Mutating a nanobody against a Dysgonomonas protein

The target is a DUF2693 domain-containing protein from Dysgonomonas.

Target sequence: MAQILAKKVQKISWTDTIRGMKAGQTLYCTLKERLSVASRLSDYKKRHPEVEFSDWREIEPDKYAITCKKNCNDE

Starting nanobody, numbered sequentially along the chain: EVKLVESGGGLVQPGGSLRLSCAASGSLASLLVVGWYRQTPGKQRDLVADIDSAGGTFYGDSVKGRFTISRDNTKNTVYLQMNSLKPEDTAVYYCYGQDYDDEEYWGQGTQVTVSS

Predicted structure:
Amino acid sequence: MAQILAKKVQKISWTDTIRGMKAGQTLYCTLKERLSVASRLSDYKKRHPEVEFSDWREIEPDKYAITCKKNCNDE
Amino acid sequence: EVKLVESGGGLVQPGGSLRLSCAASGSLASLLVVGWYRQTPGKQRDLVADIDSAGGTFYGDSVKGRFTISRDNTKNTVYLQMNSLKPEDTAVYYCYGQDYDDEEYWGQGTQVTVSS
């Protein structure tokens, strides 16, 4: 059996990050990432109208935060 | 509605410590996020630390490892323990809260001055 010697880092998509957030948890990102996160979040909310997220906060120049109020996987 | 009142600011020598307190007049548990920002003249407020309702904490890069945020819901108080203070930590520190209706609350600010 051949083994893969190089360690692979498995990247989690923004959609997977959003899906995994529990109530009260916060996502932090840069301005560059915010456009992608916002797009994924918009699509996620359309598929799951019961989820609730806060407004975006600018925590410093080029850094933003958004907090989950309620998600599908809560409880 | 929530009112936030800071205390514990002051003058301290480099390398010293201060503990800031933020007392909430309403229920602290009604806030989705609570934390501390700081501002120097002519600059935007920058996040120092926050703690969300899941207990997760976040620290700005310049304070990580030196400052600790905590929350005591039974005392309706948020704390910021500031150790190893440097002159660049000199600022007005504001307690901050965001509730579940996205309303934001700010304290009046408390001055921290780190100077020999």
């Amino acid at each position: 059996m051949a083994q893969i010697l190089a360690k692979k880092v498995q990247k989690i998509s923004w959609t997977d990050t959003i899906r995994g957030m529990k109530a009260g948890q916060t996502l932090y990102c840069t301005l560059k990432e915010r456009l992608s996160v916002a797009s994924r979040l918009s699509d996620y909310k359309k598929r799951h109208p019961e989820v609730e997220f806060s407004d975006w906060r600018e925590i410093e120049p080029d850094k933003y935060a958004i907090t989950c109020k309620k998600n599908c996987n809560d409880e | 509605e929530v009112k936030l009142v800071e205390s514990g600011g002051g003058l301290v020598q480099p390398g010293g410590s201060l503990r800031l307190s933020c007392a909430a007049s309403g229920s602290l548990a009604s806030l989705l996020v609570v934390g501390w920002y700081r501002q120097t003249p002519g600059k935007q407020r920058d996040l120092v630390a926050d703690i969300d309702s899941a207990g997760g904490t976040f620290y700005g890069d310049s304070v990580k490892g030196r400052f600790t945020i905590s929350r005591d819901n039974t005392k309706n108080t948020v704390y910021l323990q500031m150790n190893s203070l440097k002159p660049e930590d000199t600022a007005v520190y504001y307690c901050y809260g965001q509730d579940y209706d996205d309303e934001e609350y700010w304290g009046q600010g408390t001055q921290v001055t780190v100077s020999s």

All structures and outcomes here are computed predictions, and none has been confirmed by experiment.

Q: The nanobody's Leu32, in CDR1, rests against the target's Thr67 and Lys69. What does L32Q do?

A: Predicted affinity decreases sharply, and the candidate cannot be placed reliably on the target. Leucine probably covers the nonpolar parts of those side chains better than polar glutamine can.

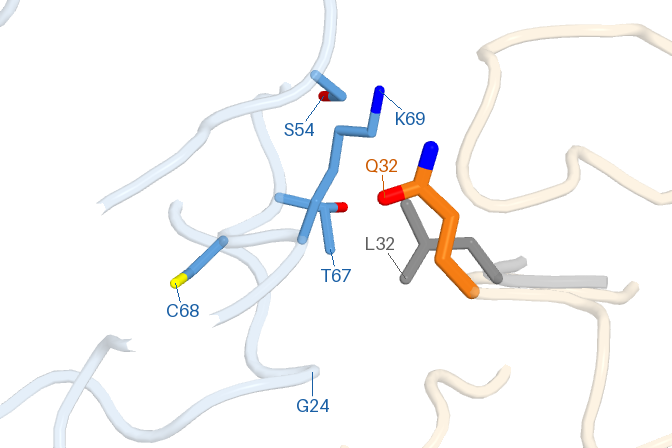
L32Q, with the old side chain in gray, the new one in orange, and target residues including Thr67 and Lys69 in blue. These views use one predicted model apiece and draw its polar contacts as dashes; the text follows the consensus of the predictions, so the two can differ.

Q: Ala54 in CDR2 lies against the target's Gly24 and Gln25. How does A54T fare?

A: It is expected to hurt badly, and no dependable complex emerges. This close approach may leave no room for a branched side chain.

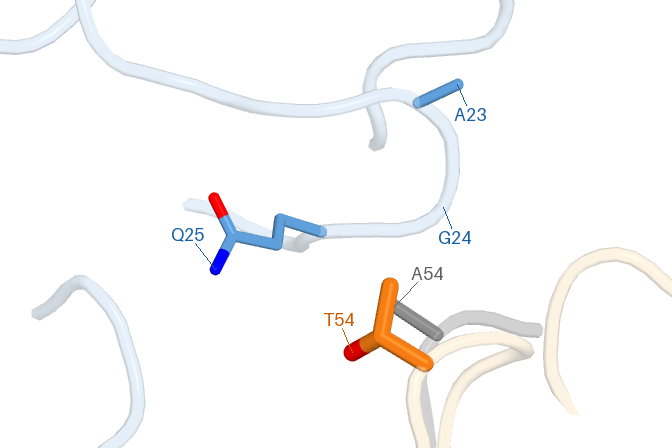
A54T beside target residues Ala23, Gly24 and Gln25.

Q: What happens with F58L, where the CDR2 phenylalanine contacts the target's Tyr28 and Ile59?

A: The mutation is predicted to be very harmful, leaving the binding geometry uncertain. Leucine is also hydrophobic, so the ring's broad, flat shape seems to matter.

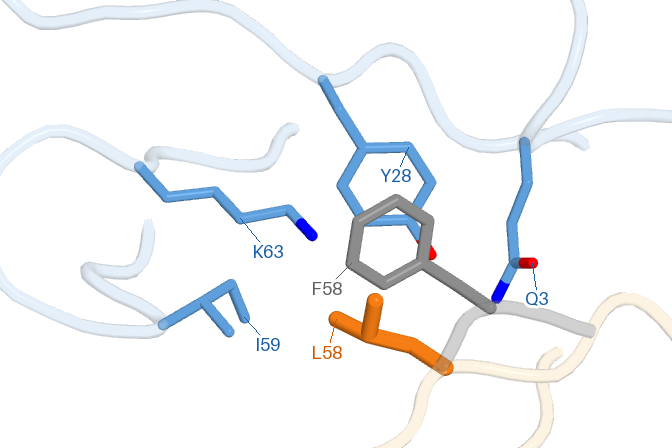
F58L near target residues Tyr28, Ile59 and Lys63.

Q: Asp50 in CDR2 forms a hydrogen bond with target Tyr28 and a salt bridge with target Arg57. What follows from D50S?

A: Predicted affinity falls steeply, with no trustworthy pose. Serine is shorter and uncharged, so losing the salt bridge is a likely cause.

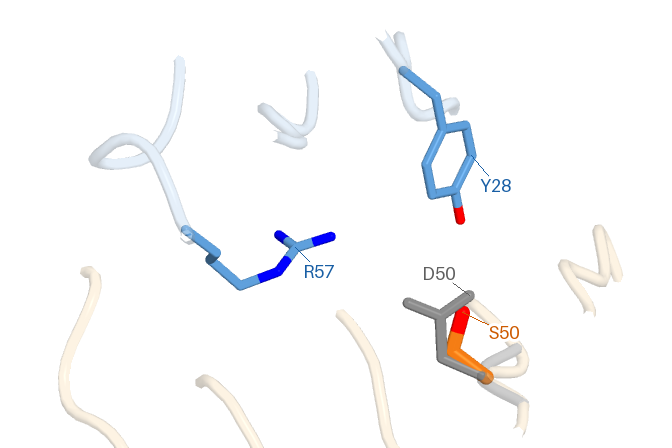
D50S laid onto the parent pose, with target Tyr28 and Arg57.

Q: In CDR2, Asp52 touches target Gly24 and hydrogen-bonds to target Thr26, while Ala54 meets target Gly24 and Gln25. Gln98 in CDR3 hydrogen-bonds to target Arg57. What about D52H/A54L/Q98Y?

A: Together they are expected to hurt greatly, and the new contacts cannot be read. Larger side chains may crowd CDR2, as suspected for A54T, but no single mutation can be blamed.

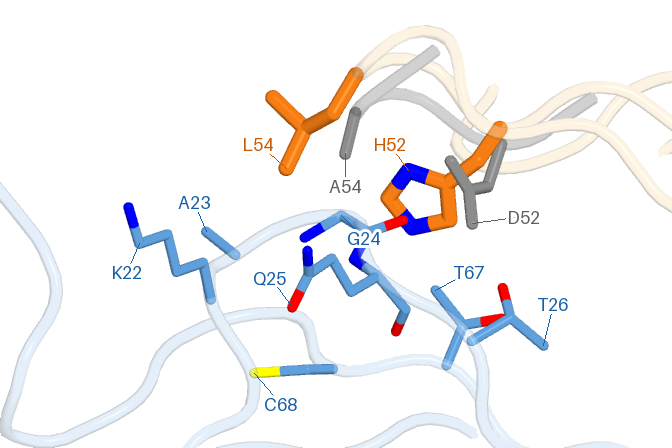
D52H/A54L laid onto the parent pose, near target Gly24, Gln25 and Thr26.

Q: The parent sequence is still the starting one, with Phe58 against target Tyr28 and Ile59. What does F58D do?

A: Predicted affinity drops a long way, and the nanobody finds no clear placement. A small charged group is probably a poor cover for this hydrophobic patch, even with the target's Lys63 nearby.

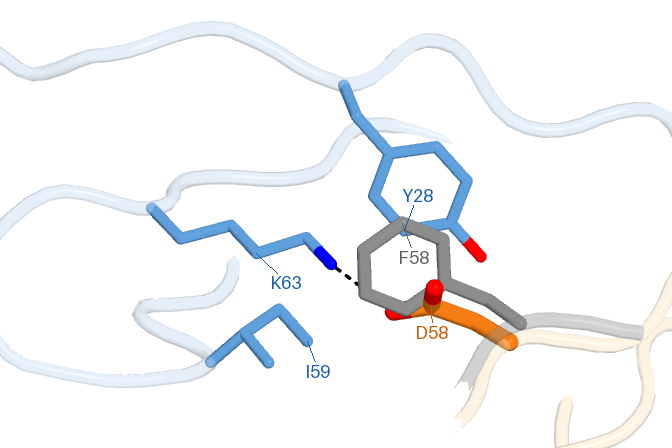
F58D with target residues Tyr28, Ile59 and Lys63.

Q: Phe58 contacts target Tyr28 and Ile59, Gln98 bonds to target Arg57, and Asp101 in CDR3 only grazes target Lys69. How does F58Y/Q98Y/D101S fare?

A: Predicted affinity increases, and this candidate becomes the parent sequence. Tyr58 keeps the ring contacts, reaches the target's Glu60 and Lys63, and hydrogen-bonds to Glu60. Tyr98 trades the bond to Arg57 for packing against target Ser54 and Arg57 and a hydrogen bond to the backbone of target Asp55. Ser101 still only grazes Lys69.

Elsewhere, the nanobody's Val33 loses its packing against target Thr67, and target Ile59 loses its contact with framework Tyr37 and its backbone hydrogen bond with framework Leu47. The gains apparently outweigh these losses, though this candidate alone cannot divide the credit.

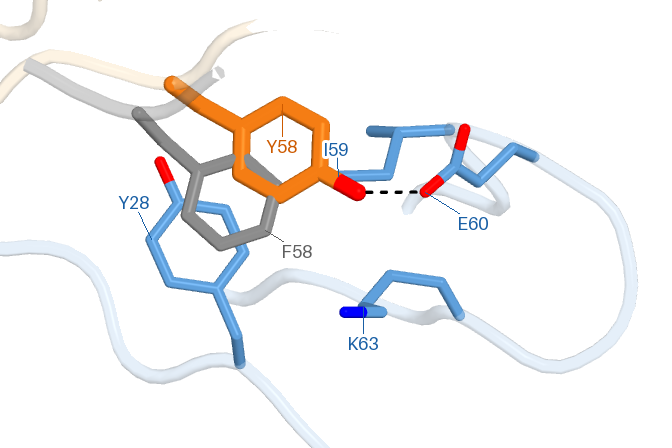
F58Y among target residues Tyr28, Ile59, Glu60 and Lys63.

Q: The nanobody's Asp52 sits against target Gly24 and hydrogen-bonds to both the backbone and the side chain of target Thr26. What is the effect of D52Q?

A: It is predicted to be severely harmful, and the complex becomes ill-defined. A short carboxylate probably fits Thr26 in a way that neither glutamine nor the earlier histidine reproduces.

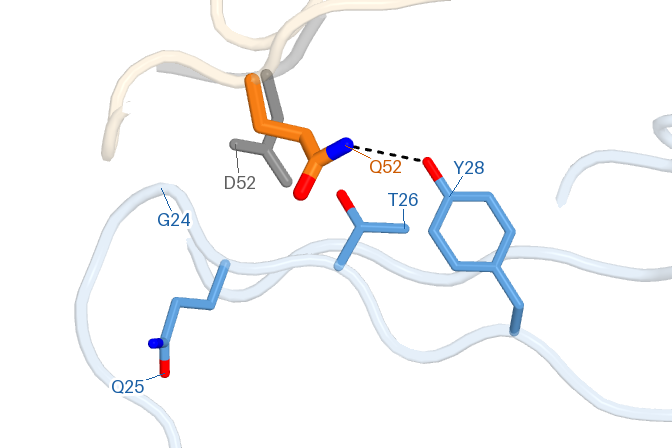
D52Q near target residues Gly24, Gln25, Thr26 and Tyr28.

Q: The nanobody's Tyr58 spans target Tyr28, Ile59, Glu60 and Lys63. What comes of Y58K?

A: Predicted affinity decreases greatly, without a credible pose. Lysine could in principle pair with Glu60, but it lacks the ring this site appears to need and may be repelled by Lys63.

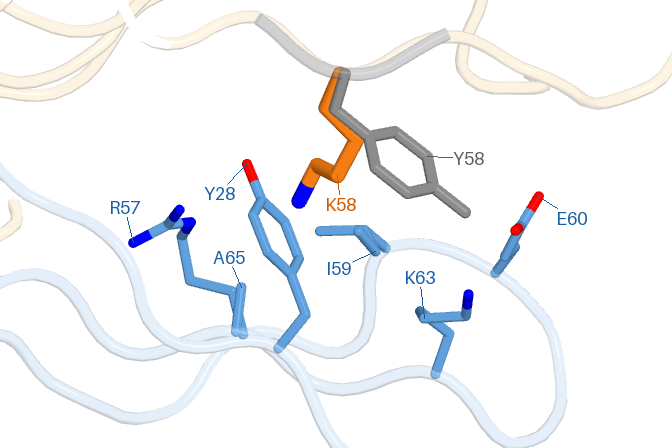
Y58K laid onto the parent pose, near target Tyr28, Ile59, Glu60 and Lys63.

Q: Val33 in CDR1 now only brushes the target's Arg57 and Thr67. How does V33E do?

A: It is expected to hurt considerably, and no reliable arrangement is found. Although Arg57 offers an opposite charge, glutamate may be too long or too costly to bury here.

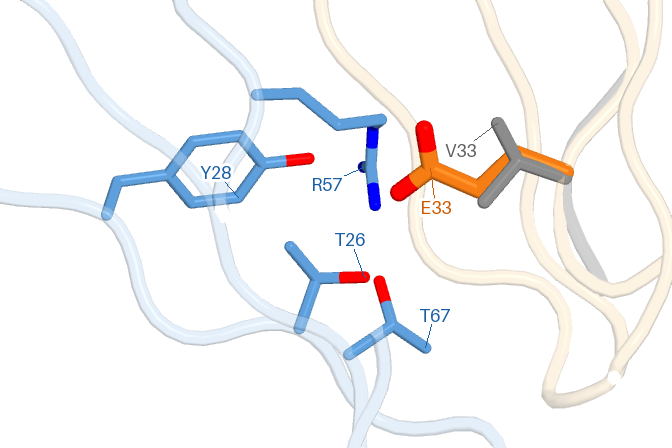
V33E laid onto the parent pose, with target Thr26, Tyr28, Arg57 and Thr67.

Q: Asp102 in CDR3 contacts target Ser54 and the like-charged Asp55, hydrogen-bonds to the latter's backbone, and forms a salt bridge with target Lys69. What does D102Q change?

A: Predicted affinity declines sharply, and the pose is left in doubt. The salt bridge and backbone bond are probably worth more than any relief from repulsion by Asp55.

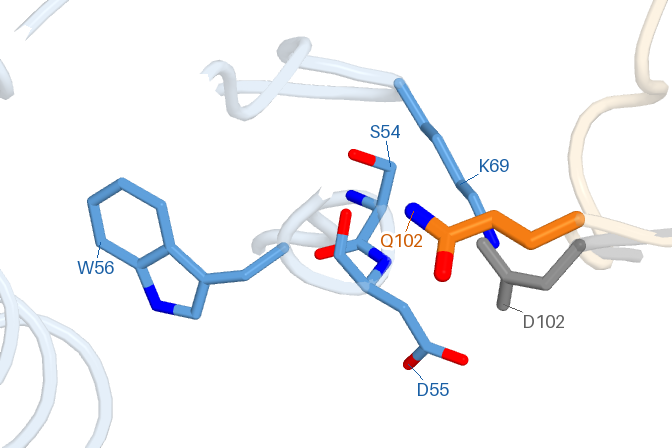
D102Q laid onto the parent pose, near target Ser54, Asp55 and Lys69.

Q: Ser53 in CDR2 makes only glancing contact with target Gly24. What about S53A?

A: It is predicted to be helpful and joins the parent sequence. Ala53 forms a backbone-to-backbone hydrogen bond with Gly24. Since the side chain takes no part in that bond, alanine may act by letting the loop settle closer.

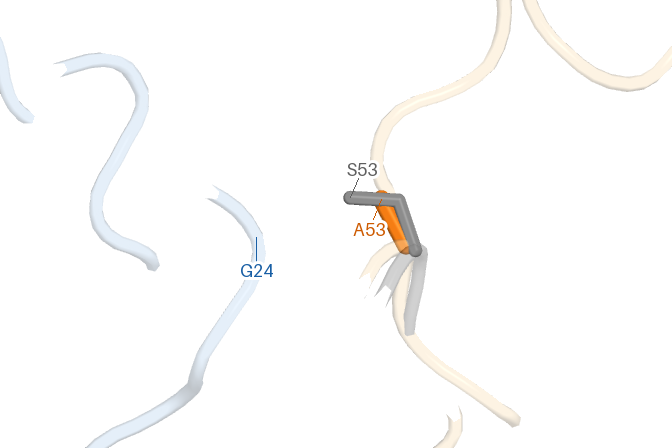
S53A next to target Gly24.

Q: Glu104 in CDR3 has no consistent contact with the target. What does E104S do?

A: It is predicted to be harmless but brings no clear gain, so the parent sequence keeps Glu104. Serine finds no lasting partner either, which likely explains the indifference.

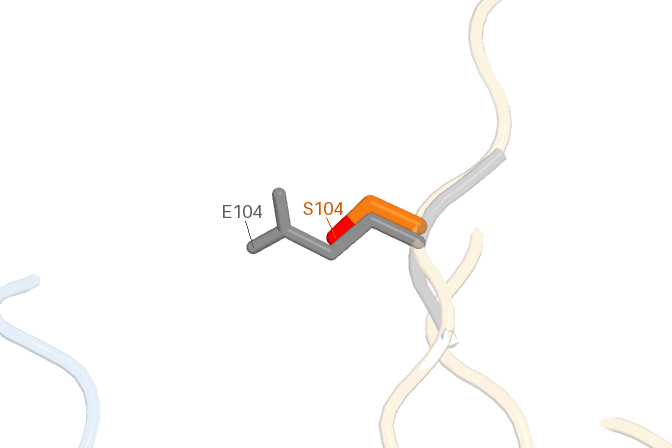
E104S, with no target residue close enough to draw.

Q: The nanobody's Ser101 scarcely meets target Lys69. What happens when S101D restores the starting residue?

A: Predicted affinity decreases, so Ser101 stays. This suggests that D101S contributed to the earlier combined gain. Aspartate is just as marginal a partner for Lys69, and the contacts do not explain the difference.

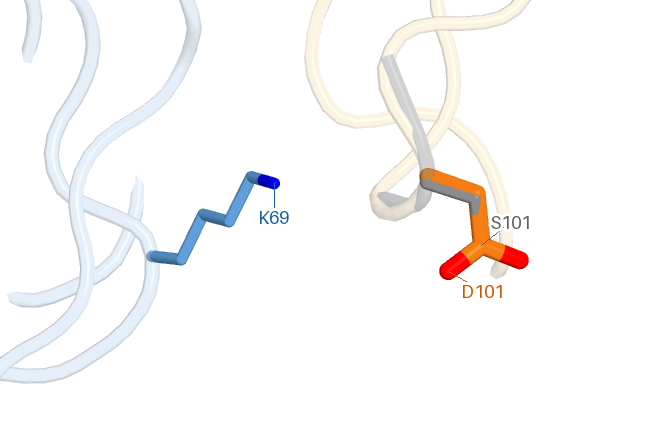
S101D near target Lys69.

Q: In the current parent sequence, Asp50 only just reaches target Tyr28 and Arg57. How does D50E fare?

A: It is expected to help and is carried forward. Glu50 lies against Tyr28, hydrogen-bonds to it, and forms a salt bridge with Arg57. The extra methylene probably brings the same charge back within range of both.

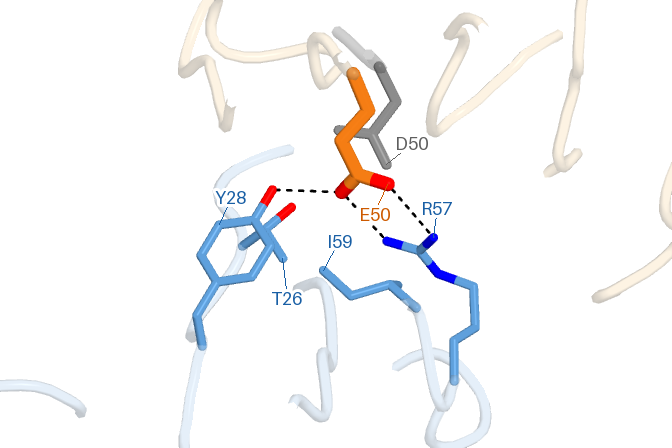
D50E with target residues Thr26, Tyr28, Arg57 and Ile59.

Q: Ala29 in CDR1 has no regular target contact, Glu50 engages target Tyr28 and Arg57, and Tyr58 covers target Tyr28, Ile59, Glu60 and Lys63. What results from A29S/E50D/Y58V?

A: The combination is predicted to be very harmful, yields no convincing pose, and is dropped. Shortening the acid and removing the ring are both plausible causes, given the earlier candidates, but their effects cannot be separated from that of A29S.

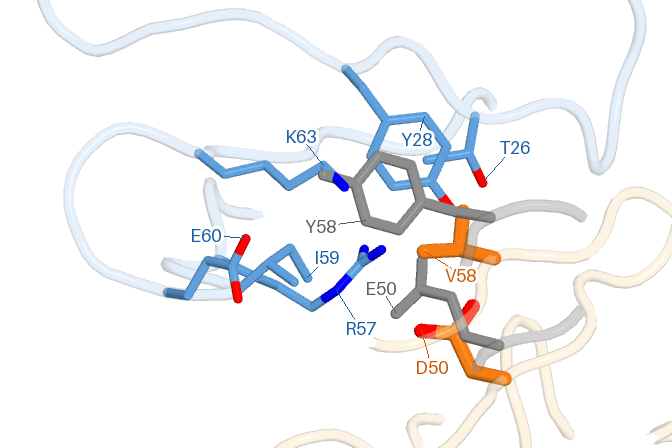
E50D/Y58V near target Tyr28, Arg57, Ile59, Glu60 and Lys63.

Q: Which candidate is best overall?

A: It carries D50E/S53A/F58Y/Q98Y/D101S. Its predicted affinity is far above that of the start, and its interface is modelled with confidence.

Final sequence: EVKLVESGGGLVQPGGSLRLSCAASGSLASLLVVGWYRQTPGKQRDLVAEIDAAGGTYYGDSVKGRFTISRDNTKNTVYLQMNSLKPEDTAVYYCYGYDYSDEEYWGQGTQVTVSS

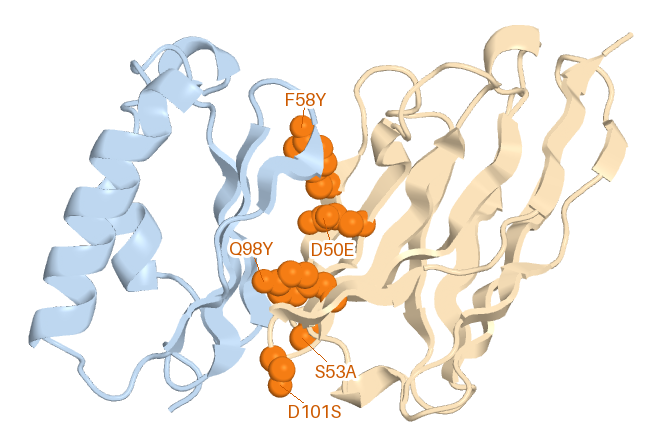
The whole final complex, with the target in pale blue, the nanobody in pale orange, and side chains that differ from the start as orange spheres.

Q: What does this target want from a binder?

A: In CDR2, the predictions favor an aromatic ring at position 58 over target Tyr28 and Ile59, with tyrosine also able to bond to target Glu60. They favor acids of particular lengths: glutamate at 50 to reach target Tyr28 and Arg57, and aspartate at 52 for target Thr26. Small alanines suit 53 and 54 beside target Gly24, whose backbone hydrogen bond comes from Ala54 in the final model.

In CDR3, the favored design sets Tyr98 against target Ser54 and Arg57, uses Tyr100 and Asp102 to hold target Lys69, and has serine at 101. Hydrophobic Leu32, Val33 and Leu47 complete the nanobody's side of the interface. Tyr98 is never tested alone, and Tyr100 and Leu47 are never varied.

The predictions argue against losing the ring at 58, neutralizing the acids at 50, 52 or 102, enlarging 54, or putting glutamine at 32 or glutamate at 33. A nearby opposite charge on the target does not appear to be reason enough to replace a hydrophobic or aromatic side chain with a charged one.